Designing a nanobody against the flagellar chaperone FliS

An arginine stands on a helix of FliS, close to a lysine and a second arginine. Beside this positive cluster lie hydrophobic side chains and several glutamates. The protein is a flagellar secretion chaperone from Cellvibrionales, and the binder is a 121-residue nanobody. All structures and outcomes here are computed predictions, and none has been confirmed by experiment.

Target sequence: MKRRGAAGAYKKISEESLVETADSHELVSLLFRELFNSLSTAEDNFKTGDLVSMRNRITKASRILTGLQGGLDFEHGGEIAGNLAELYGYCIRRLLDSNSKGNVDGVIETKRLMLPIAEAWNTIKK

Starting nanobody: QVQLVESGGGLVQAGDSLRLSCAASGLSIRLYVMGWFRQAPGREREFVASISLGGITTYGTDSVKGRFAISRDNAKNTMYLQMNSLKPEDTAVYYCAADVLPRSPDDYDYWGQGTQVTVSS

Co-folded model of the target and the binder:
């Protein structure tokens, strides 16, 4: 039985973005990878007391989530696109809170919430 | 590990041409915005050119536009900067850079070590 999964929630990156066109699945996979790299680096920076670098990586993670949110196809993605948009928005707010307070709590929560999304994405056929 | 390696720099005379190459490993350039930057001694790093995934090019100044051409060969995982009609003011270390979503020149995460271009009179 075939589910309408996360792949149906994304659209081809528009010509008005910094990214003109690409294979949507591959680009989204890259954005997930860069997201987790940024979040993990932010955690490492927090552990070493390097809050300037931590905030830089939090800002990068927020930009990536904003890009993922902007790529959602509400016309063809249905309820799943709406749920992902709300999740991404929540994660962005959690990251901004951590940035403001100089802690890693929102980073940890964002990793936890986004991991099953990224894993589900990786199981989708191209 | 991501590596960007520039090559093709050197000493040339004013009016000459050079082609710089940026060979990438650890990432597929077809998924990144690729850029060239340069830095002359005692000056801030300056944006030269960028090329999007779809081949849209942007140039930093009117002096560069029309003389320099950025291009990419996704099959070779290599970006190029063709520099024509070189002037002494083009003397700098040239860097390639890559990012998934750069909004400004300061947003690039991956950088090469640079290649020196020197243009004499």
């Amino acid at each position: 039985m075939k589910r309408r999964g996360a792949a149906g929630a994304y659209k081809k990156i528009s010509e008005e973005s910094l990214v003109e066109t690409a294979d949507s699945h591959e680009l989204v996979s890259l954005l997930f990878r860069e997201l987790f790299n940024s979040l993990s680096t932010a955690e490492d920076n927090f552990k070493t007391g390097d809050l300037v670098s931590m905030r830089n990586r939090i800002t990068k993670a927020s930009r990536i989530l904003t890009g993922l949110q902007g790529g959602l196809d509400f016309e063809h993605g249905g309820e799943i696109a709406g749920n992902l948009a709300e999740l991404y928005g929540y994660c962005i707010r959690r990251l901004l809170d951590s940035n403001s307070k100089g802690n890693v709590d929102g980073v940890i929560e964002t990793k936890r919430l986004m991991l099953p999304i990224a894993e589900a994405w990786n199981t989708i056929k191209k | 590990q991501v590596q960007l390696v520039e090559s093709g720099g050197g000493l040339v005379q004013a009016g000459d041409s050079l082609r710089l190459s940026c060979a990438a490993s650890g990432l597929s350039i077809r998924l990144y915005v690729m850029g060239w930057f340069r830095q002359a001694p005692g000056r801030e790093r300056e944006f030269v050119a960028s090329i999007s995934l779809g081949g849209i090019t942007t140039y930093g100044t009117d002096s560069v536009k029309g003389r320099f051409a950025i291009s990419r060969d996704n099959a070779k995982n290599t970006m190029y900067l063709q520099m024509n009609s070189l002037k002494p003011e083009d003397t700098a270390v040239y860097y390639c850079a890559a990012d998934v979503l750069p909004r400004s020149p300061d947003d690039y995460d991956y950088w090469g070590q640079g290649t020196q271009v020197t243009v004499s009179s």

Numbering runs sequentially along each chain rather than following an antibody scheme. Every change is in the nanobody, and each step builds on the best design so far.

Step 1. Leu31Arg/Tyr32Glu/Asp107Glu alters two loops. In CDR1, Leu31 rests against FliS Glu26 and Leu30, while Tyr32 touches that leucine and hydrogen-bonds to FliS Glu34. In CDR3, Asp107 forms a salt bridge with FliS Arg63. The variant is predicted to bind worse than the starting design, with no reliable pose. Putting charges against a leucine, one of them near a glutamate, is probably costly.

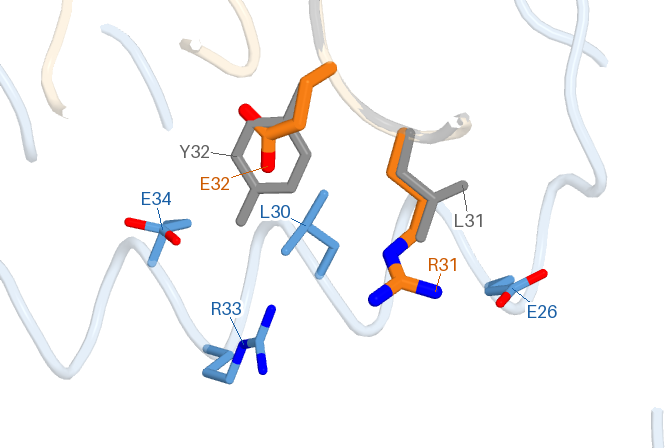
Leu31Arg/Tyr32Glu laid onto the earlier pose near FliS Glu26, Leu30 and Glu34, with old side chains gray, new ones orange and target residues blue. The close-ups each come from a single predicted structure, whose polar contacts are dashed; a bond that most other predictions lack is treated as absent in the text.

Step 2. Ile56Val/Asp109Ser/Tyr110Lys replaces an isoleucine with no steady contact, an aspartate paired with FliS Arg57 and Lys60, and a tyrosine hydrogen-bonded to FliS Glu34. Predicted affinity is lower, and the placement is uncertain. Removing an acid and adding a base beside the positive cluster may be responsible.

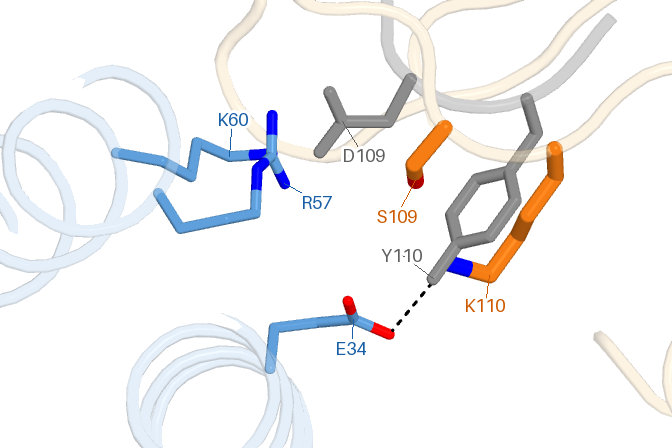
Asp109Ser/Tyr110Lys with FliS Glu34, Arg57 and Lys60.

Step 3. Tyr32Ser/Leu101Ile changes the tyrosine that meets FliS Leu30 and Glu34, and a CDR3 leucine whose backbone hydrogen-bonds to FliS Arg63. Modelled engagement is reduced, and no dependable complex emerges. Serine keeps a hydroxyl but likely lacks the ring's reach and packing surface.

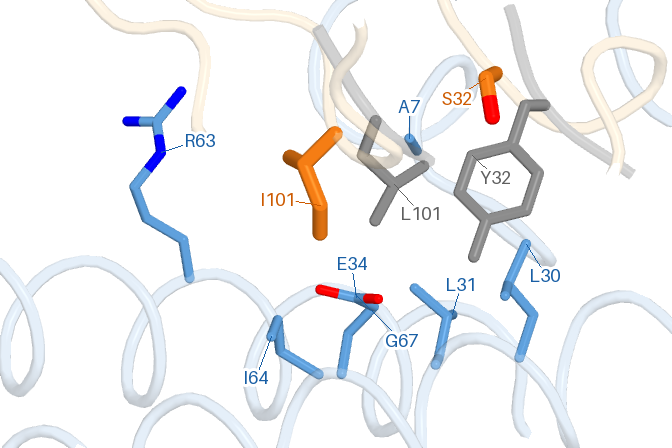
Tyr32Ser/Leu101Ile with FliS Leu30, Glu34, Arg63 and Ile64.

Step 4. In Leu31Asn/Val100Asn/Asp107Trp, the outgoing Leu31 touches FliS Glu26 and Leu30, Val100 touches FliS Leu30, Leu31 and Glu34, and Asp107 pairs with FliS Arg63. According to the prediction, this variant binds worse, without a settled pose. Polar amides are plausibly poor partners for the target's leucines, and tryptophan cannot make a salt bridge.

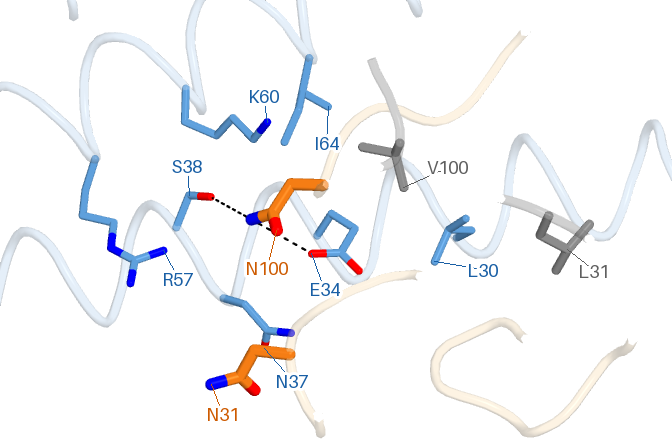
Leu31Asn/Val100Asn with FliS Leu30, Glu34 and Ile64.

Step 5. Arg30Val/Ser52Pro replaces a CDR1 arginine paired with FliS Glu26 and a CDR2 serine that grazes FliS Leu18. Computed affinity falls, and the pose is unclear. Valine gives up the charge pair, while proline may distort CDR2.

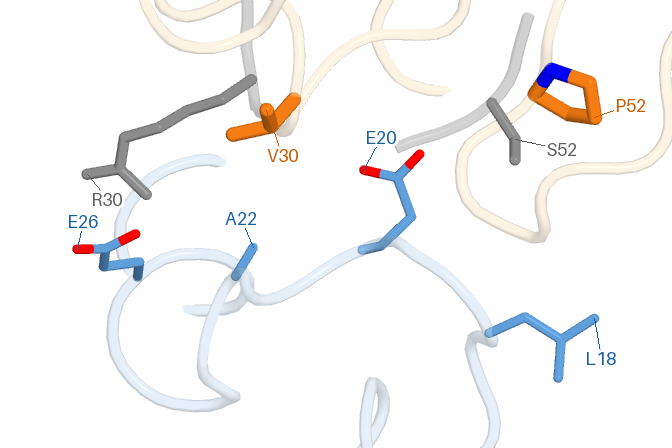
Arg30Val/Ser52Pro with FliS Leu18, Glu20 and Glu26.

Step 6. Gly55Leu/Asp99His changes a CDR2 glycine with no stable contact and a CDR3 aspartate that bridges FliS Lys60 and Arg63. The predicted effect is weaker engagement, with no trustworthy placement. Histidine offers those bases no negative charge, which seems the likelier cost.

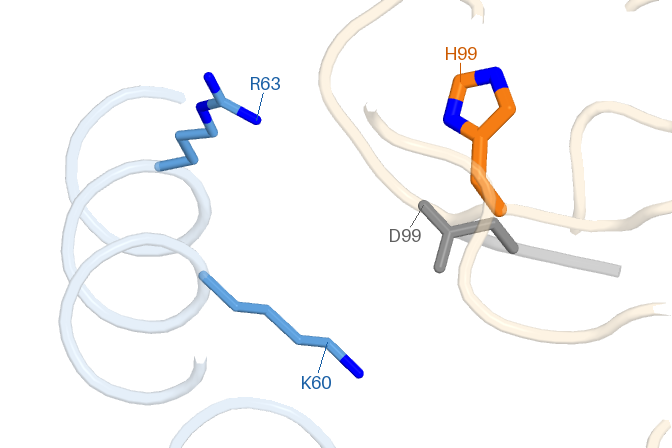
Asp99His with FliS Lys60 and Arg63.

Step 7. Arg30Leu/Asp107Ile swaps out the salt-bridge partners of FliS Glu26 and Arg63. The model has this variant binding worse and cannot place it firmly. Hydrocarbon side chains presumably leave both target charges unsatisfied.

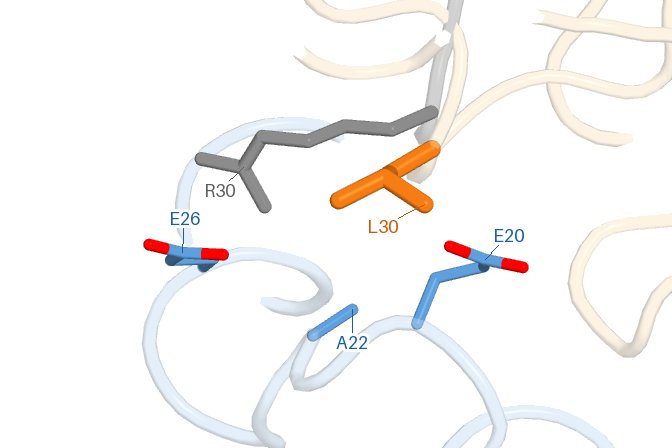
Arg30Leu with FliS Glu20, Ala22 and Glu26.

Step 8. Val33Tyr/Arg103Ser changes a CDR1 valine with no steady contact and a CDR3 arginine lying against the like-charged FliS Arg63. Predicted affinity is higher, and both changes carry forward. Ser103 still touches Arg63, and Tyr33 brushes FliS Glu16. Relief of charge repulsion is the likely gain, though neither change is tried alone. It comes despite lost packing between Val100 and FliS Leu31, and between Asp107 and Arg63.

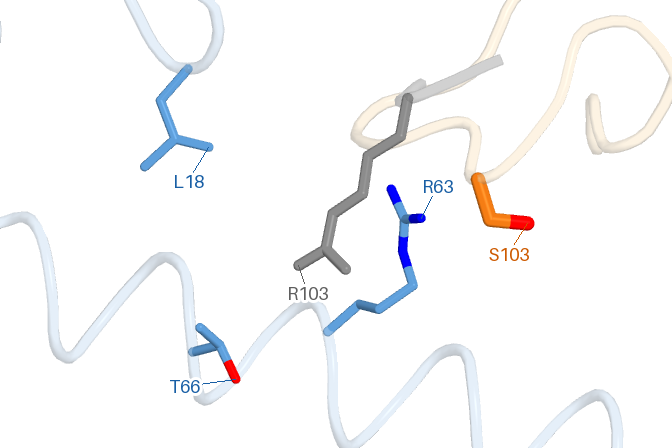
Arg103Ser with FliS Leu18, Arg63 and Thr66.

Step 9. Leu31Ile/Leu53His replaces the leucine against FliS Glu26 and Leu30, and a CDR2 leucine that now skims FliS Ser17 and Glu20. Modelled engagement is sharply reduced, with no reliable pose. Isoleucine is still hydrophobic, so its earlier branching may fit poorly, but the histidine could equally be at fault.

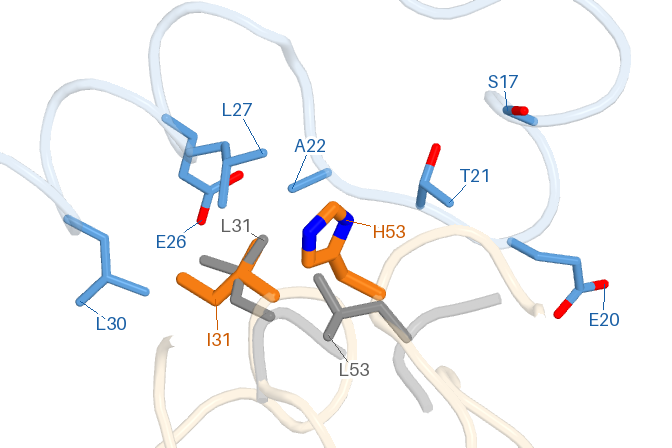
Leu31Ile/Leu53His with FliS Ser17, Glu20, Glu26 and Leu30.

Step 10. Ser28Pro/Ser104Asp changes serines in CDR1 and CDR3, neither in steady contact with the target. The variant is predicted to bind worse than the best design so far. Pro28 grazes FliS Glu26, Asp104 makes no lasting contact, and Ser103 leaves FliS Arg63. Meanwhile Tyr32 and the Gly26 backbone gain hydrogen bonds to FliS Arg33, and Tyr32 settles against FliS Glu34. These contacts do not readily explain the decline.

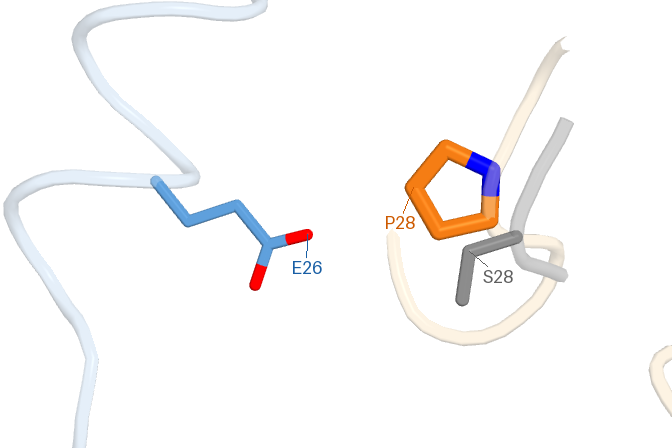
Ser28Pro with FliS Glu26.

Step 11. Ser28Pro/Val100Ile combines the same serine replacement with a change to the valine touching FliS Leu30 and Glu34. Computed affinity is far higher, and both changes are kept. Pro28 now rests on Leu30, while Ile100 reaches FliS Leu31, Glu34 and Ile64. The added contacts of Gly26 and Tyr32 from step 10 return, suggesting that proline shapes CDR1. Isoleucine's extra carbon probably fills the hydrophobic patch better, although the gain belongs to the pair.

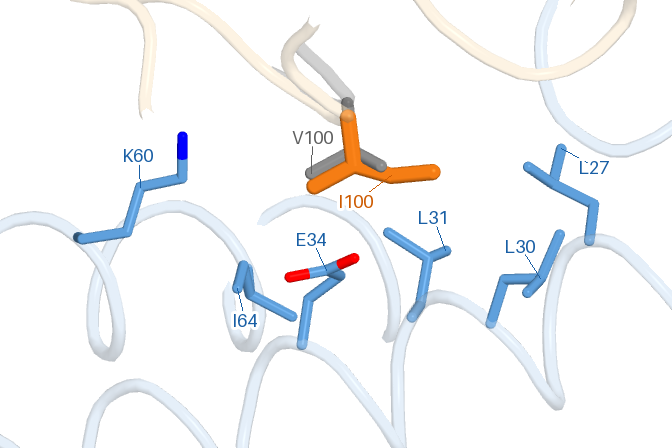
Val100Ile with FliS Leu31, Glu34 and Ile64.

Step 12. Leu101Ile/Asp109Asn makes two conservative swaps. Leu101 touches FliS Leu31 and Ile64 and has a backbone hydrogen bond to FliS Arg63. Asp109 pairs with FliS Arg57 and Lys60 but sits near the like-charged Glu34. Predicted engagement is greatly reduced. Ile101 touches Arg63 and Ile64 but loses the leucine contact and backbone bond, and Leu53 leaves FliS Leu27. Asn109 hydrogen-bonds to Glu34 and Arg57, perhaps a poor trade for salt bridges even with the repulsion gone.

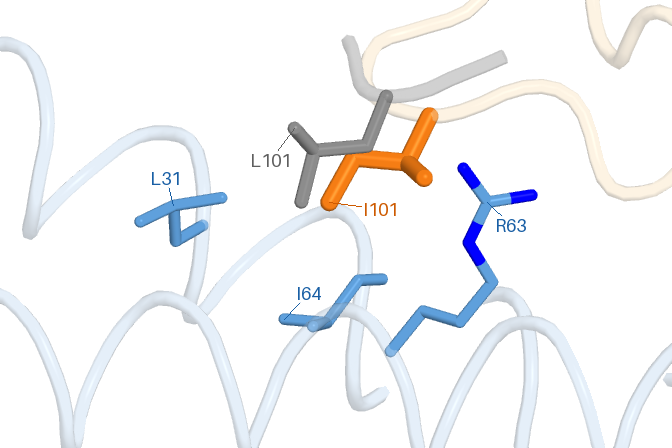
Leu101Ile with FliS Leu31, Arg63 and Ile64.

Step 13. Leu27Phe/Tyr32Asp replaces a CDR1 leucine that brushes FliS Arg33, and the tyrosine now engaging FliS Leu30, Arg33 and Glu34. According to the prediction, binding is far worse, and the pose is unresolved. Like glutamate and serine earlier, aspartate lacks the ring that seems to suit this mixed surface, and it may also repel Glu34.

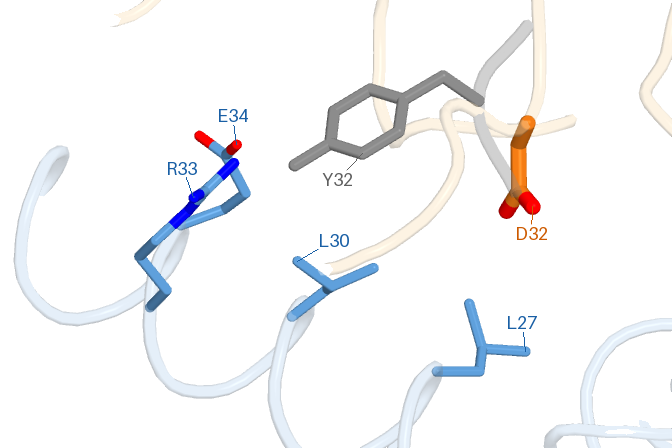
Tyr32Asp laid onto the earlier pose near FliS Leu30, Arg33 and Glu34.

Step 14. Gly26His/Arg30Lys/Leu101Phe changes the glycine bonded to FliS Arg33, the arginine now paired with FliS Asp23 and Glu26, and the leucine at FliS Leu31, Arg63 and Ile64. Expected affinity is much lower, with no dependable placement. Histidine may restrict the backbone, lysine may span the acids less well, and phenylalanine may crowd the patch.

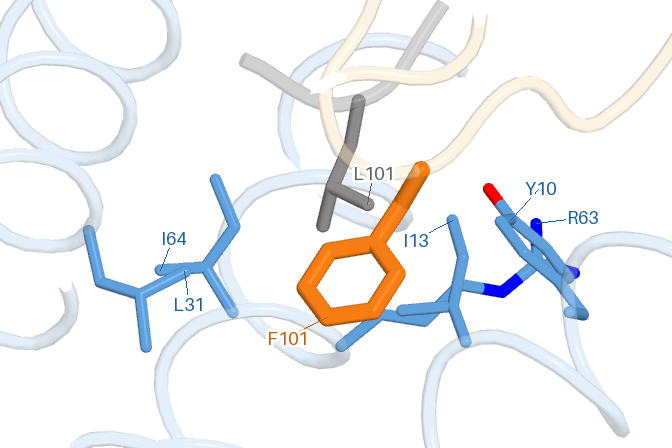
Leu101Phe with FliS Leu31, Arg63 and Ile64.

Step 15. Ser52Asn/Ser104Asp/Pro105Ser changes one CDR2 and two CDR3 residues, none currently in steady contact with the target. Modelled engagement improves, and all three carry forward. Asn52 just reaches FliS Glu16, while the other two stay clear. Asp107 regains its salt bridge to FliS Arg63. Leu101 now leans on FliS Lys60 and Arg63, giving up FliS Leu31 and its backbone bond, and Leu53 leaves FliS Leu27. The benefit may come indirectly, from a reshaped CDR3.

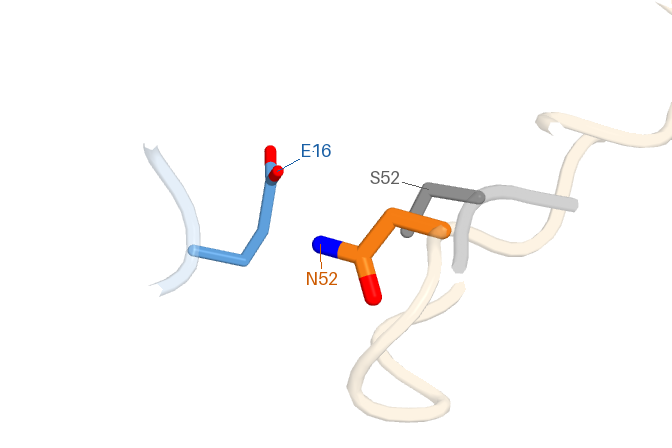
Ser52Asn with FliS Glu16.

Step 16. Asp99Gln/Asp107Trp replaces the aspartates paired with FliS Lys60 and Arg63. The variant is predicted to bind far worse and finds no convincing pose. Neutral side chains likely cannot hold the loop against the positive cluster.

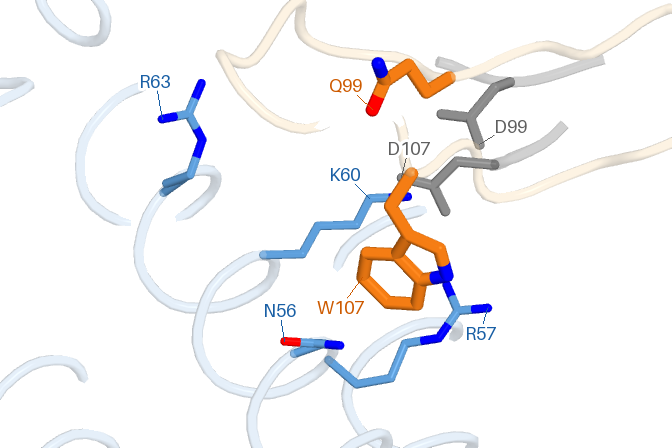
Asp99Gln/Asp107Trp with FliS Arg57, Lys60 and Arg63.

The best design overall is that of step 15, carrying Ser28Pro/Val33Tyr/Ser52Asn/Val100Ile/Arg103Ser/Ser104Asp/Pro105Ser. It is predicted to bind far better than the start, with a confidently modelled interface.

Final nanobody: QVQLVESGGGLVQAGDSLRLSCAASGLPIRLYYMGWFRQAPGREREFVASINLGGITTYGTDSVKGRFAISRDNAKNTMYLQMNSLKPEDTAVYYCAADILPSDSDDYDYWGQGTQVTVSS

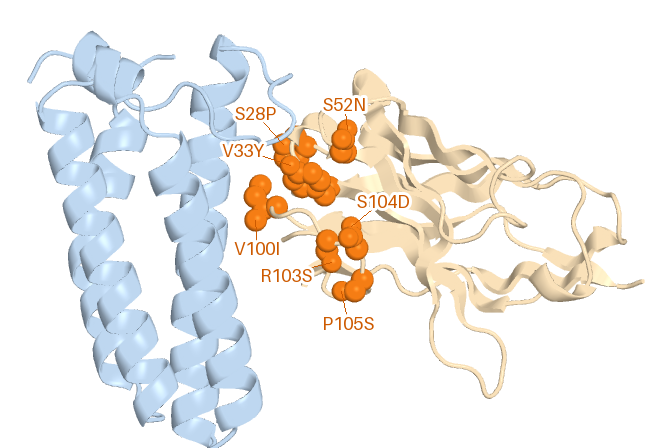
The final complex, with FliS pale blue, the nanobody pale orange and side chains that differ from the start as orange spheres.

So what does FliS want? The predictions favor matched charges around a hydrophobic center. Nanobody aspartates at 99, 107 and 109 meet the target's Arg57, Lys60 and Arg63, while nanobody Arg30 meets the target's Asp23 and Glu26. Between them, the binder's Pro28, Leu31, Ile100 and Leu101 cover the target's Leu27, Leu30, Leu31 and Ile64. Binder tyrosines at 32 and 110 add packing and hydrogen bonds to FliS Glu34, and Tyr32 joins the Gly26 backbone in holding FliS Arg33.

Because changes always came in groups, single-position lessons are inferences. Still, the predictions favor a small neutral residue over arginine at binder position 103. They argue against neutralizing the three aspartates, replacing the tyrosine at 32, or putting polar side chains at 31 and 100. Even similar residues deserve caution: lysine at 30, isoleucine at 31 or 101, and glutamate at 107 appear only in variants predicted to bind worse.